The site on the Ig-like domain of zebrafish Protogenin A posed a problem of mixed chemistry. A binder had to cover nonpolar proline, isoleucine, valine and leucine side chains, mostly in loops, while accommodating threonine hydroxyls, an arginine and exposed backbone groups. Every structure and effect described here was computed, with outcomes resting on the evaluation of a predicted interface and none on measurement.

Target sequence: STFTQQPASIIVMEGSVARFTCKITATPPPIITWEFNRVTLPLATERITVLPSGVLQIQGVEQRDAGSYRCVAANIVSRRRSTEATLT

Starting nanobody (VHH) sequence: QLQLVESGGGLVQAGGSLRLSCTASGSATAMGWFRQGPGKEREFVASINVKSGRTYYADSVKGRFTISRDNAKNTLYLQMNSLKSEDTAVYYCAALGFEPGGDLYHHWGKGTRVTVSS

This is the structural model for those sequences.
């Protein structure tokens, strides 16, 4: 399995929407979760959602959201982490 | 913490059939079977996504093996038909589950031996 798209660092204004994307080719298709500063993010909260596509969406970005993000892709065969991307 | 207990292994003649079972103590997002033959590395056999029910098979077993799951019993099955000597292996139940804190981890059973005689 190999990431076909790594998350990209982004600069966003406070209050706007931030999105991080990763894509991986694997069989079976993986489950995508996300880490913030290397700690697992919840699957969903009020502002922070992992969309069905695996995209991490942060609505109403706050200064406390600034930091390092990476996706974790796992299926029954393997578990892989992407490169890190920053939100500034 | 998620525990997996396999059963159903045994000695069977080539061309025969056998059904393996695996009971899970908790929930998983995916479950599957792996096997390790004499002198070989552990290899993927089949898996099922718990939510969607979608199945995946290694090429070597397609058309001969069927994976299924009983949701009410939290039990995974592998129906093995048209068995060949090359199917001789220890078969391991595997699961992908969430641990406290939201991390995904792989869990393994102890395995059940299948021997296919000619």
């Amino acid at each position: 399995s190999t990431f076909t798209q790594q998350p990209a660092s982004i600069i966003v204004m406070e209050g706007s929407v931030a999105r991080f994307t990763c894509k991986i080719t694997a069989t079976p298709p993986p489950i995508i979760t996300w880490e913030f500063n290397r700690v697992t993010l919840p699957l969903a909260t009020e502002r922070i959602t992992v969309l069905p596509s695996g995209v991490l969406q942060i609505q109403g970005v706050e200064q406390r959201d600034a930091g390092s993000y990476r996706c974790v892709a796992a299926n029954i065969v393997s578990r892989r982490r992407s490169t890190e991307a920053t939100l500034t | 913490q998620l525990q997996l207990v396999e059963s159903g292994g045994g000695l069977v003649q080539a061309g025969g059939s056998l059904r393996l079972s695996c009971t899970a103590s908790g929930s998983a997002t995916a479950m599957g079977w792996f096997r390790q033959g004499p002198g070989k590395e552990r290899e993927f056999v089949a898996s099922i996504n718990v939510k969607s029910g979608r199945t995946y098979y290694a090429d070597s077993v397609k058309g001969r093996f069927t994976i299924s799951r009983d949701n009410a019993k939290n039990t995974l099955y592998l129906q093995m038909n048209s068995l060949k000597s090359e199917d001789t292996a220890v078969y391991y139940c595997a699961a992908l589950g969430f641990e406290p804190g939201g991390d995904l981890y792989h869990h393994w059973g102890k395995g059940t031996r299948v021997t296919v005689s000619s």

Residues were numbered sequentially along each chain, not by an antibody scheme. In the starting model, binder F34, F44, S47, A94 and H106 surrounded target I76, while binder T29 met target I31. All changes were made in the binder, and each variant was compared with the reference, the best design up to that round.

Round 1 combined Y56R and D103K. Y56 had rested on target P28 and P29, and D103 had hydrogen-bonded to target T40. The predicted effect was to reduce binding greatly. The variant could not be placed reliably, possibly because a flexible cation was a poor substitute for an aromatic ring against prolines, although the charge reversal may also have contributed.

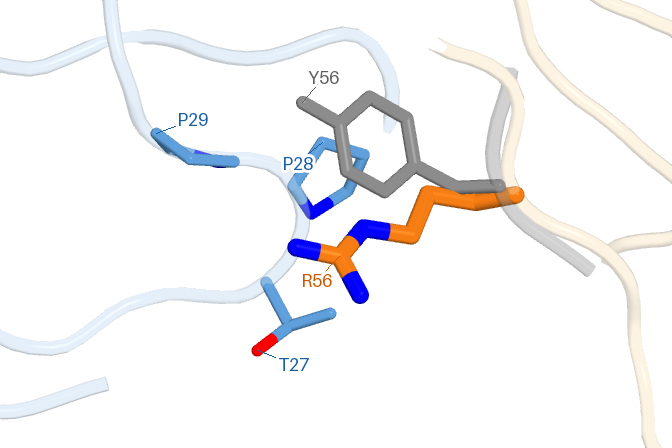
Y56R is shown with target T27, P28 and P29, with the old side chain gray, the new one orange and the target residues blue. Each close-up shows one of several predicted models, with close polar atoms joined by dashes; the description keeps to bonds found in a majority of the models.

Round 2 paired S47L with L104I. S47 had contacted target I76, while L104 had lain against target I31 and A74 and formed a backbone hydrogen bond to R79. Predicted affinity showed a steep decline from the reference. No dependable binding geometry emerged, and leucine at 47 may have crowded the pocket around target I76.

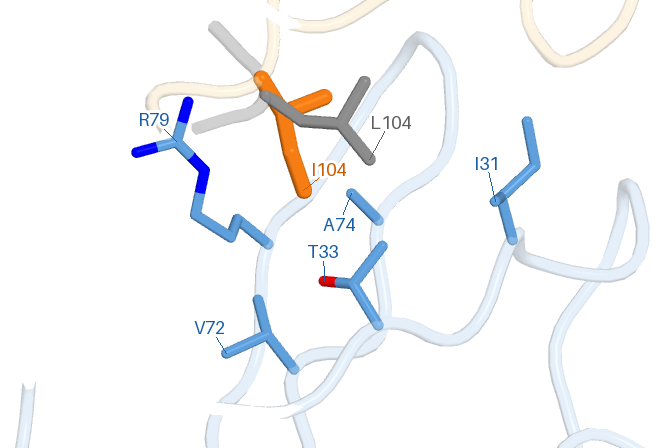
L104I is shown with target I31, T33, V72, A74 and R79.

Round 3 made M31Q and G32P, at adjacent positions that had only grazed target I76. Under these changes, modelled affinity went down sharply. The complex was left uncertain. Proline restricts the backbone and lacks an amide hydrogen, so it may have distorted the segment leading to binder F34.

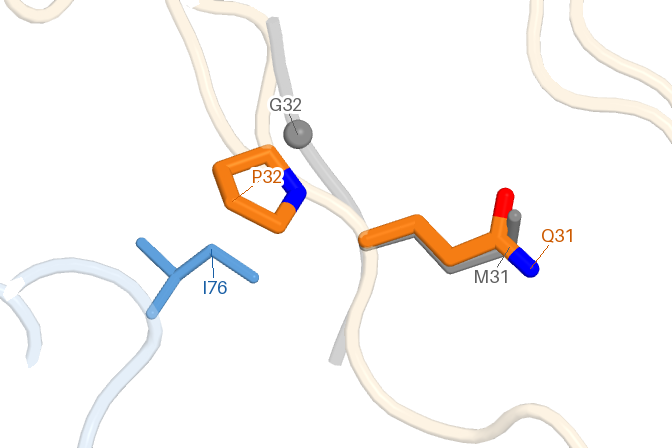
M31Q and G32P are overlaid on the earlier design's pose, beside target I76.

Round 4 tested A30Y and F98T. A30 had made marginal contact with target I76, and F98 with target T33 and L43. Introducing the pair was predicted to lower binding substantially. No reliable pose was obtained, leaving excess bulk at 30 and lost nonpolar surface at 98 as plausible causes.

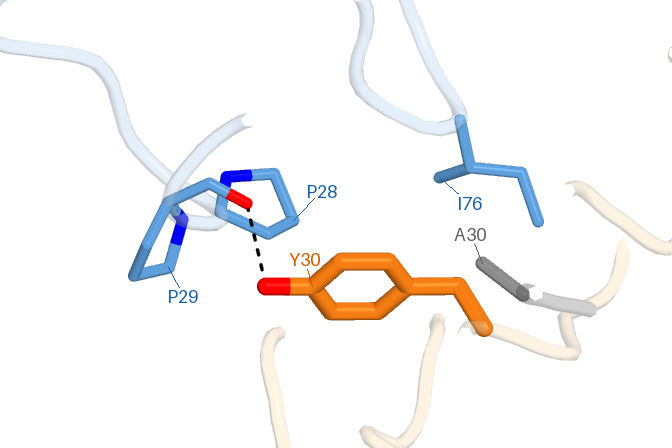
A30Y is shown with target P28, P29 and I76.

Round 5 combined Y56H, facing target P28 and P29, with L96D, where leucine had covered target A74 and N75. These changes made the nanobody bind far worse in the prediction. Its placement was unresolved, but burying a carboxylate against the target strand would probably be costly, and histidine offered the prolines a smaller ring.

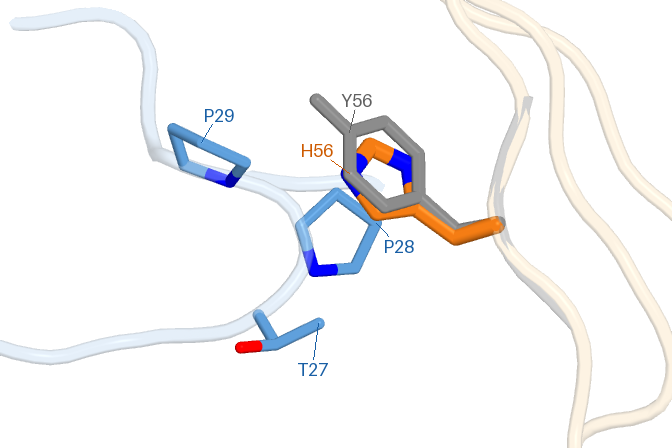
Y56H is overlaid on the earlier design's pose, beside target T27, P28 and P29.

Round 6 introduced S47I and G101S. S47 had adjoined target I76, and G101 had brushed target T40. The computed effect was to reduce binding. I47 reached target P28 as well as I76, S101 remained peripheral, and binder L96 gained contact with I76. However, binder F44 lost target I76 and V77, suggesting that the larger residue at 47 displaced a useful aromatic contact.

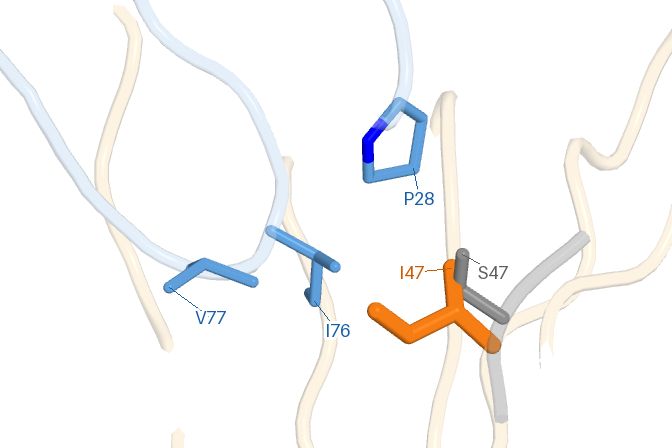
S47I is shown with target P28, I76 and V77.

Round 7 made Y56M and F98A, replacing the ring on target P28 and P29 and the ring near target T33 and L43. Expected affinity fell far below the reference, and no trustworthy pose emerged. The loss of flat nonpolar surface was a likely cause, although the two contributions could not be separated.

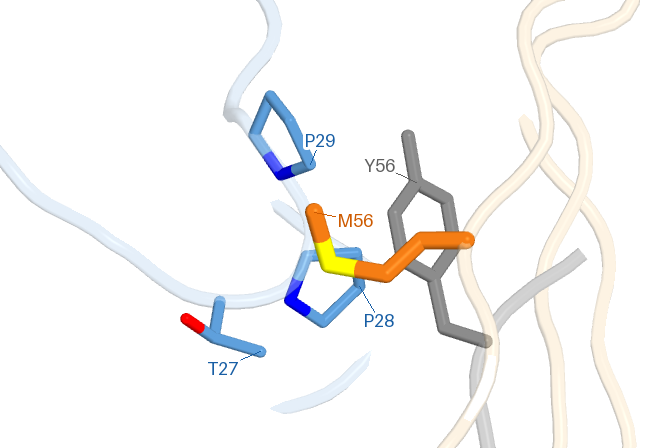
Y56M is shown with target T27, P28 and P29.

Round 8 paired F98Y with L104I. F98 had skimmed target T33 and L43, and L104 had engaged target I31, A74 and R79. Under these changes, predicted affinity held steady, and the starting design remained the reference. Y98 lightly touched target I31 and T33. I104 lost I31 but kept A74 and the backbone bond to R79, which binder Y105 now also contacted. Small gains and losses may have cancelled.

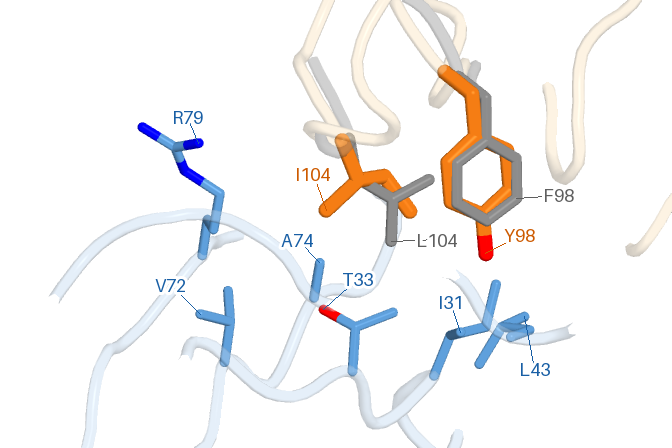
L104I and F98Y are shown with target I31, T33, L43, V72, A74 and R79.

Round 9 tested A30S and F98M. A30 had lain at the edge of target I76, and F98 at the edge of target T33 and L43. Introducing them was predicted to raise binding, and both were carried forward. S30 stayed marginal, whereas M98 settled against target L43 and binder D103 added packing on target T40. Flexible methionine may have reached the leucine more easily, although a contribution from serine could not be excluded.

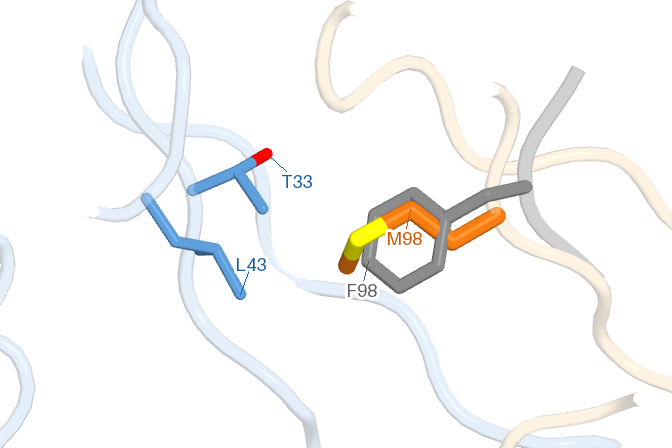
F98M is shown with target T33 and L43.

Round 10 combined D103T and L104V. In the new reference, D103 had both packed against and hydrogen-bonded to target T40, and L104 had spanned target I31, T33 and A74. The changes made the modelled nanobody bind much worse. Hydrogen bonds to target T40 and R79 survived, but T103 lost the packing and V104 covered only A74. Valine was probably too short to bridge the two strands.

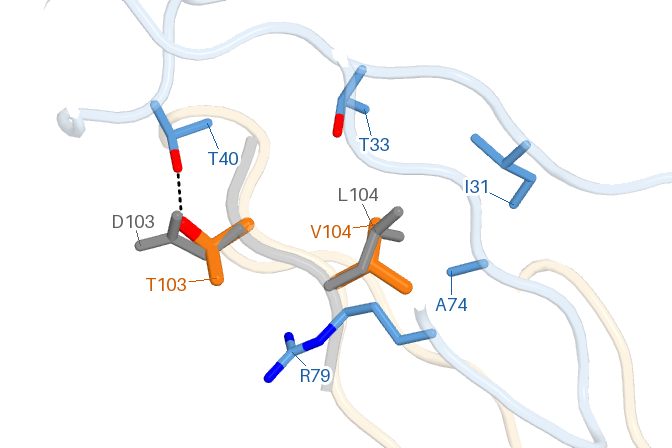
L104V and D103T are shown with target I31, T33, T40, A74 and R79.

Round 11 made G97A and D103A. G97 had lacked any persistent target contact, and D103 had bonded to target T40. The predicted effect was to improve binding, and both changes entered the reference. A103 lay against T40 without the hydrogen bond, and A97 still had no steady partner. Removing the carboxylate may have lowered the cost of shedding water, or alanine at 97 may have stiffened the loop.

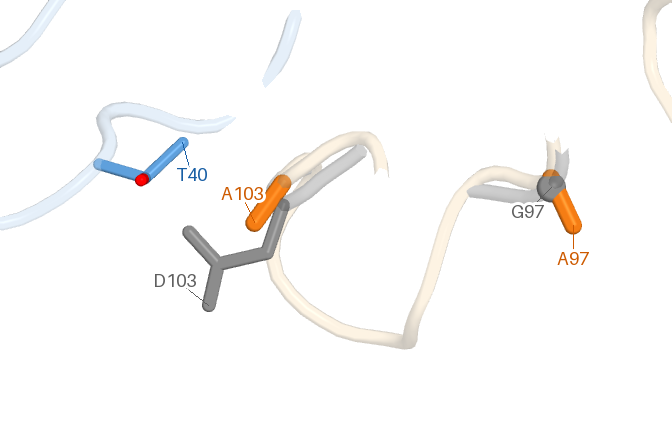
D103A and G97A are shown with target T40.

Round 12 introduced S30G and G102V. S30 had grazed target I76, and G102 target T33 and T40. Computed affinity showed a large decline from the reference, with no well-defined complex. Adding a glycine to one loop and removing one from another may have altered their preferred shapes.

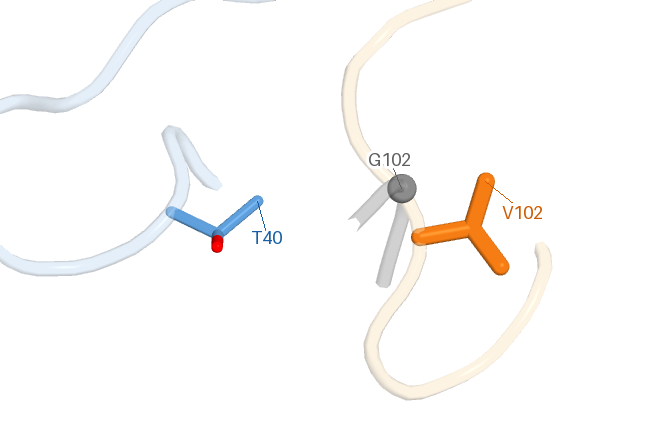
G102V is shown with target T40.

Round 13 paired S30F with Y56R. S30 had been near target I76, and Y56 had covered target T27, P28 and P29. Under this pair, predicted affinity dropped steeply. F30 contacted target P28, I31, N75 and I76, but R56 lost P29, binder F34 lost V77, and binder F44 lost I76 and V77. The new contacts apparently did not repay the disruption of existing aromatic packing.

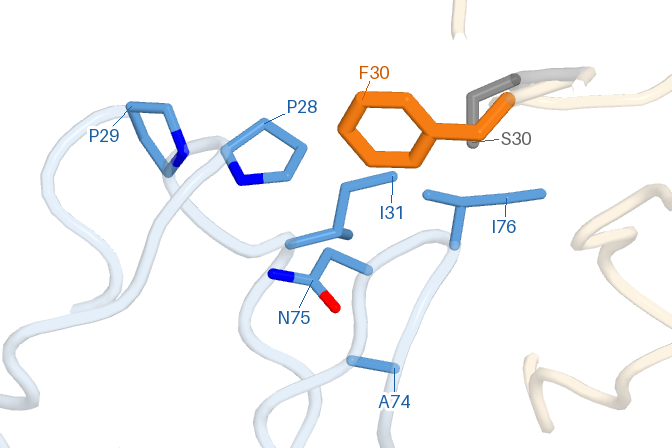
S30F is shown with target P28, P29, I31, A74, N75 and I76.

Round 14 tested G102S and A103N. G102 had bordered target T33 and T40, and A103 had rested on T40. Introducing these changes was expected to lower binding greatly. The binder could not be positioned with confidence, perhaps because larger polar residues fitted poorly where the loop approached the target.

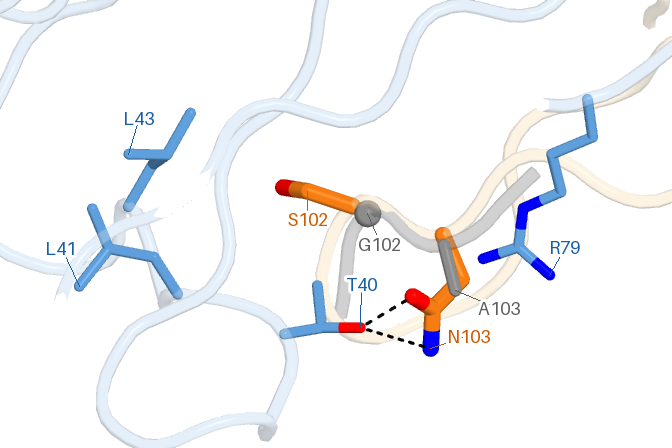
A103N and G102S are shown with target T40, L41, L43 and R79.

Round 15 combined A95Y and G102W. A95 had scarcely reached target I76, and G102 target T33 and T40. The changes made the nanobody bind far worse in the model. Y95 remained marginal, while W102 spread over target T40, P42 and L43 and binder A103 lost its hold on T40. Either large ring may have strained the loop, outweighing the added surface.

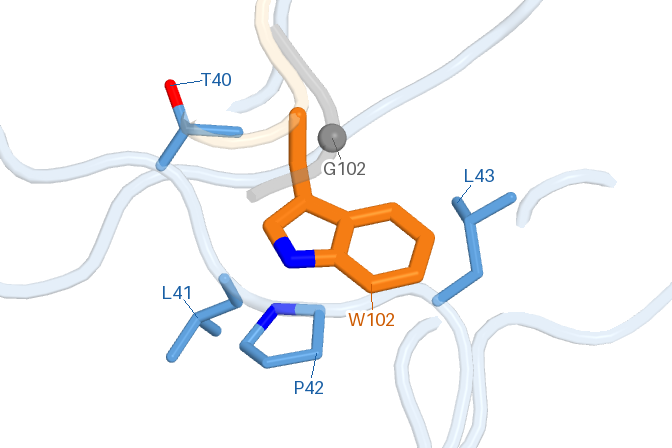
G102W is shown with target T40, L41, P42 and L43.

Round 16 made G101H and A103L. G101 had skirted target T40, L41 and P42, and A103 had sat against T40. The predicted effect was a large reduction in binding. H101 gained no closer contact, and L103 only brushed T40 despite its size, which suggested that the loop had little room for bulk there.

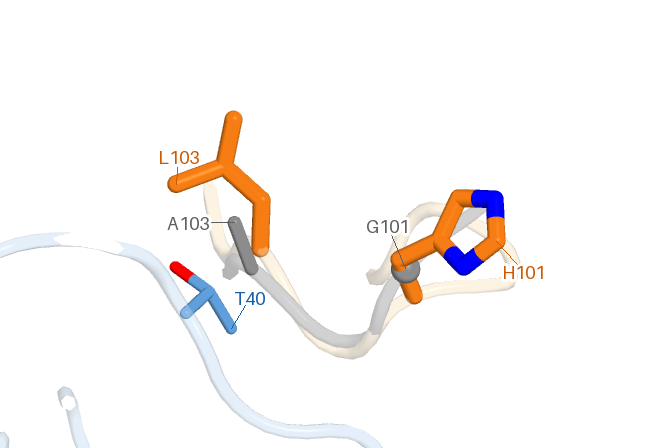
G101H and A103L are shown with target T40.

Round 17 introduced M98Y and Y105A. M98 had packed against target L43, and Y105 had made only glancing contact with target R79. Predicted affinity showed an improvement over the reference, and both changes were kept. The new residues had the same partners as the old, so the contacts did not explain the gain.

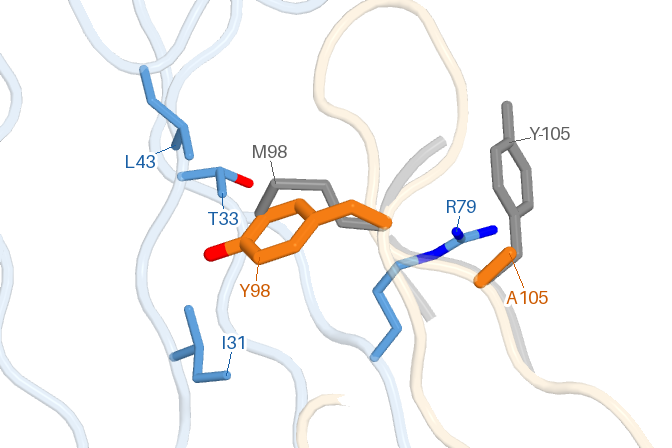
M98Y and Y105A are shown with target I31, T33, L43 and R79.

Round 18 paired G32A with L104V. G32 had bordered target I76, while L104 had covered target I31 and A74 and bonded through its backbone to R79. Under these changes, computed affinity went down sharply, and no reliable pose remained. As in round 10, valine may have been too short, although the added methyl at 32 could also have interfered.

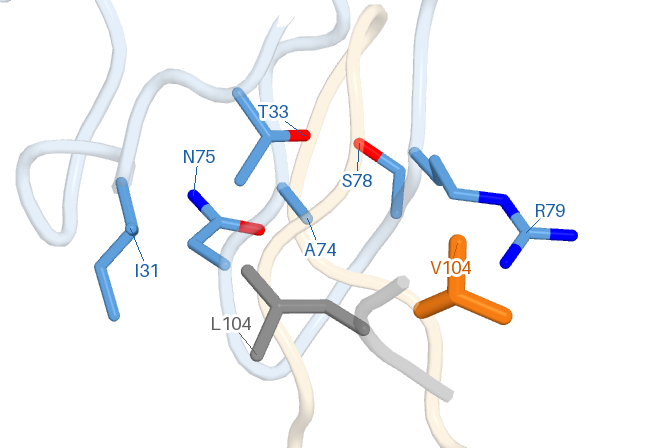
L104V is overlaid on the earlier design's pose, beside target I31, T33, A74, N75, S78 and R79.

Round 19 tested Y98F and H106Y. Y98 had contacted target L43, while H106 had hydrogen-bonded to the backbone of target N75 and I76 and lain against I76 and S78. Introducing the pair was predicted to leave binding intact, and the reference was retained. F98 kept L43, and Y106 bonded to the backbone of target N75, S78 and R79 with broader packing. Binder S30 gained contact with target I76, but binder S47 and A94 lost it and L104 lost target A74, suggesting an even exchange.

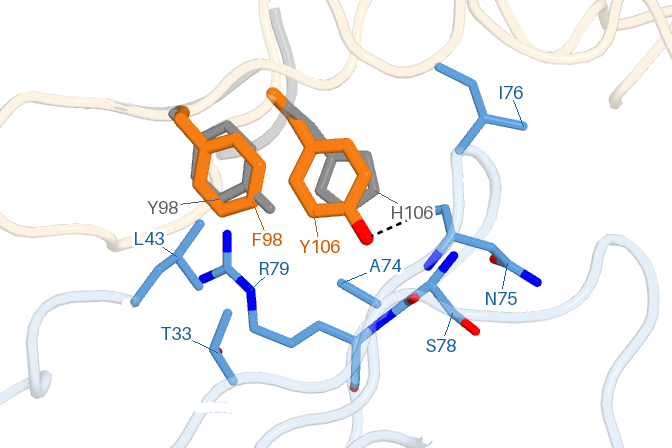
H106Y and Y98F are shown with target T33, L43, A74, N75, I76, S78 and R79.

The best design overall was the round 17 variant, which differed from the start by A30S, G97A, F98Y, D103A and Y105A. It was predicted to bind far better than the starting nanobody, and its interface was modelled with confidence.

Final sequence: QLQLVESGGGLVQAGGSLRLSCTASGSATSMGWFRQGPGKEREFVASINVKSGRTYYADSVKGRFTISRDNAKNTLYLQMNSLKSEDTAVYYCAALAYEPGGALAHHWGKGTRVTVSS

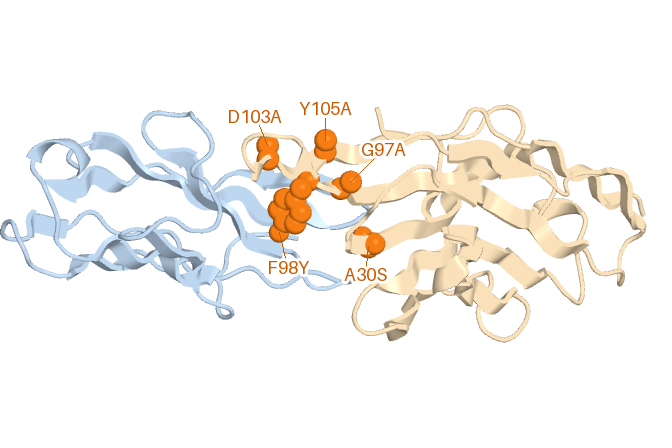
The whole final complex is shown with the target pale blue, the binder pale orange and the side chains that differ from the start as orange spheres.

Taken together, the predictions favored a binder that enclosed target I76 and V77 with aromatic F34 and F44, with small S47 and A94 beside I76. Binder Y56 supplied a ring for the target prolines, while L96 and L104 provided nonpolar cover around target A74, with L104 and T29 also meeting target I31. Hydrogen bonds came from the backbone of binder 104 and from histidine at 106, where tyrosine appeared acceptable. Target L43 suited a large, mainly nonpolar residue at binder 98, and target T40 suited alanine at 103.

Because every change was tested in a pair, these preferences remained inferences. With that limit, the predictions favored keeping Y56 and the glycines at binder 32, 101 and 102. They disfavored bulk at 30, 47 and 95, a charge at 96, valine at 104, and lysine, threonine, asparagine or leucine at 103. Above all, they favored preserving the existing nonpolar fit over adding contacts that displaced it.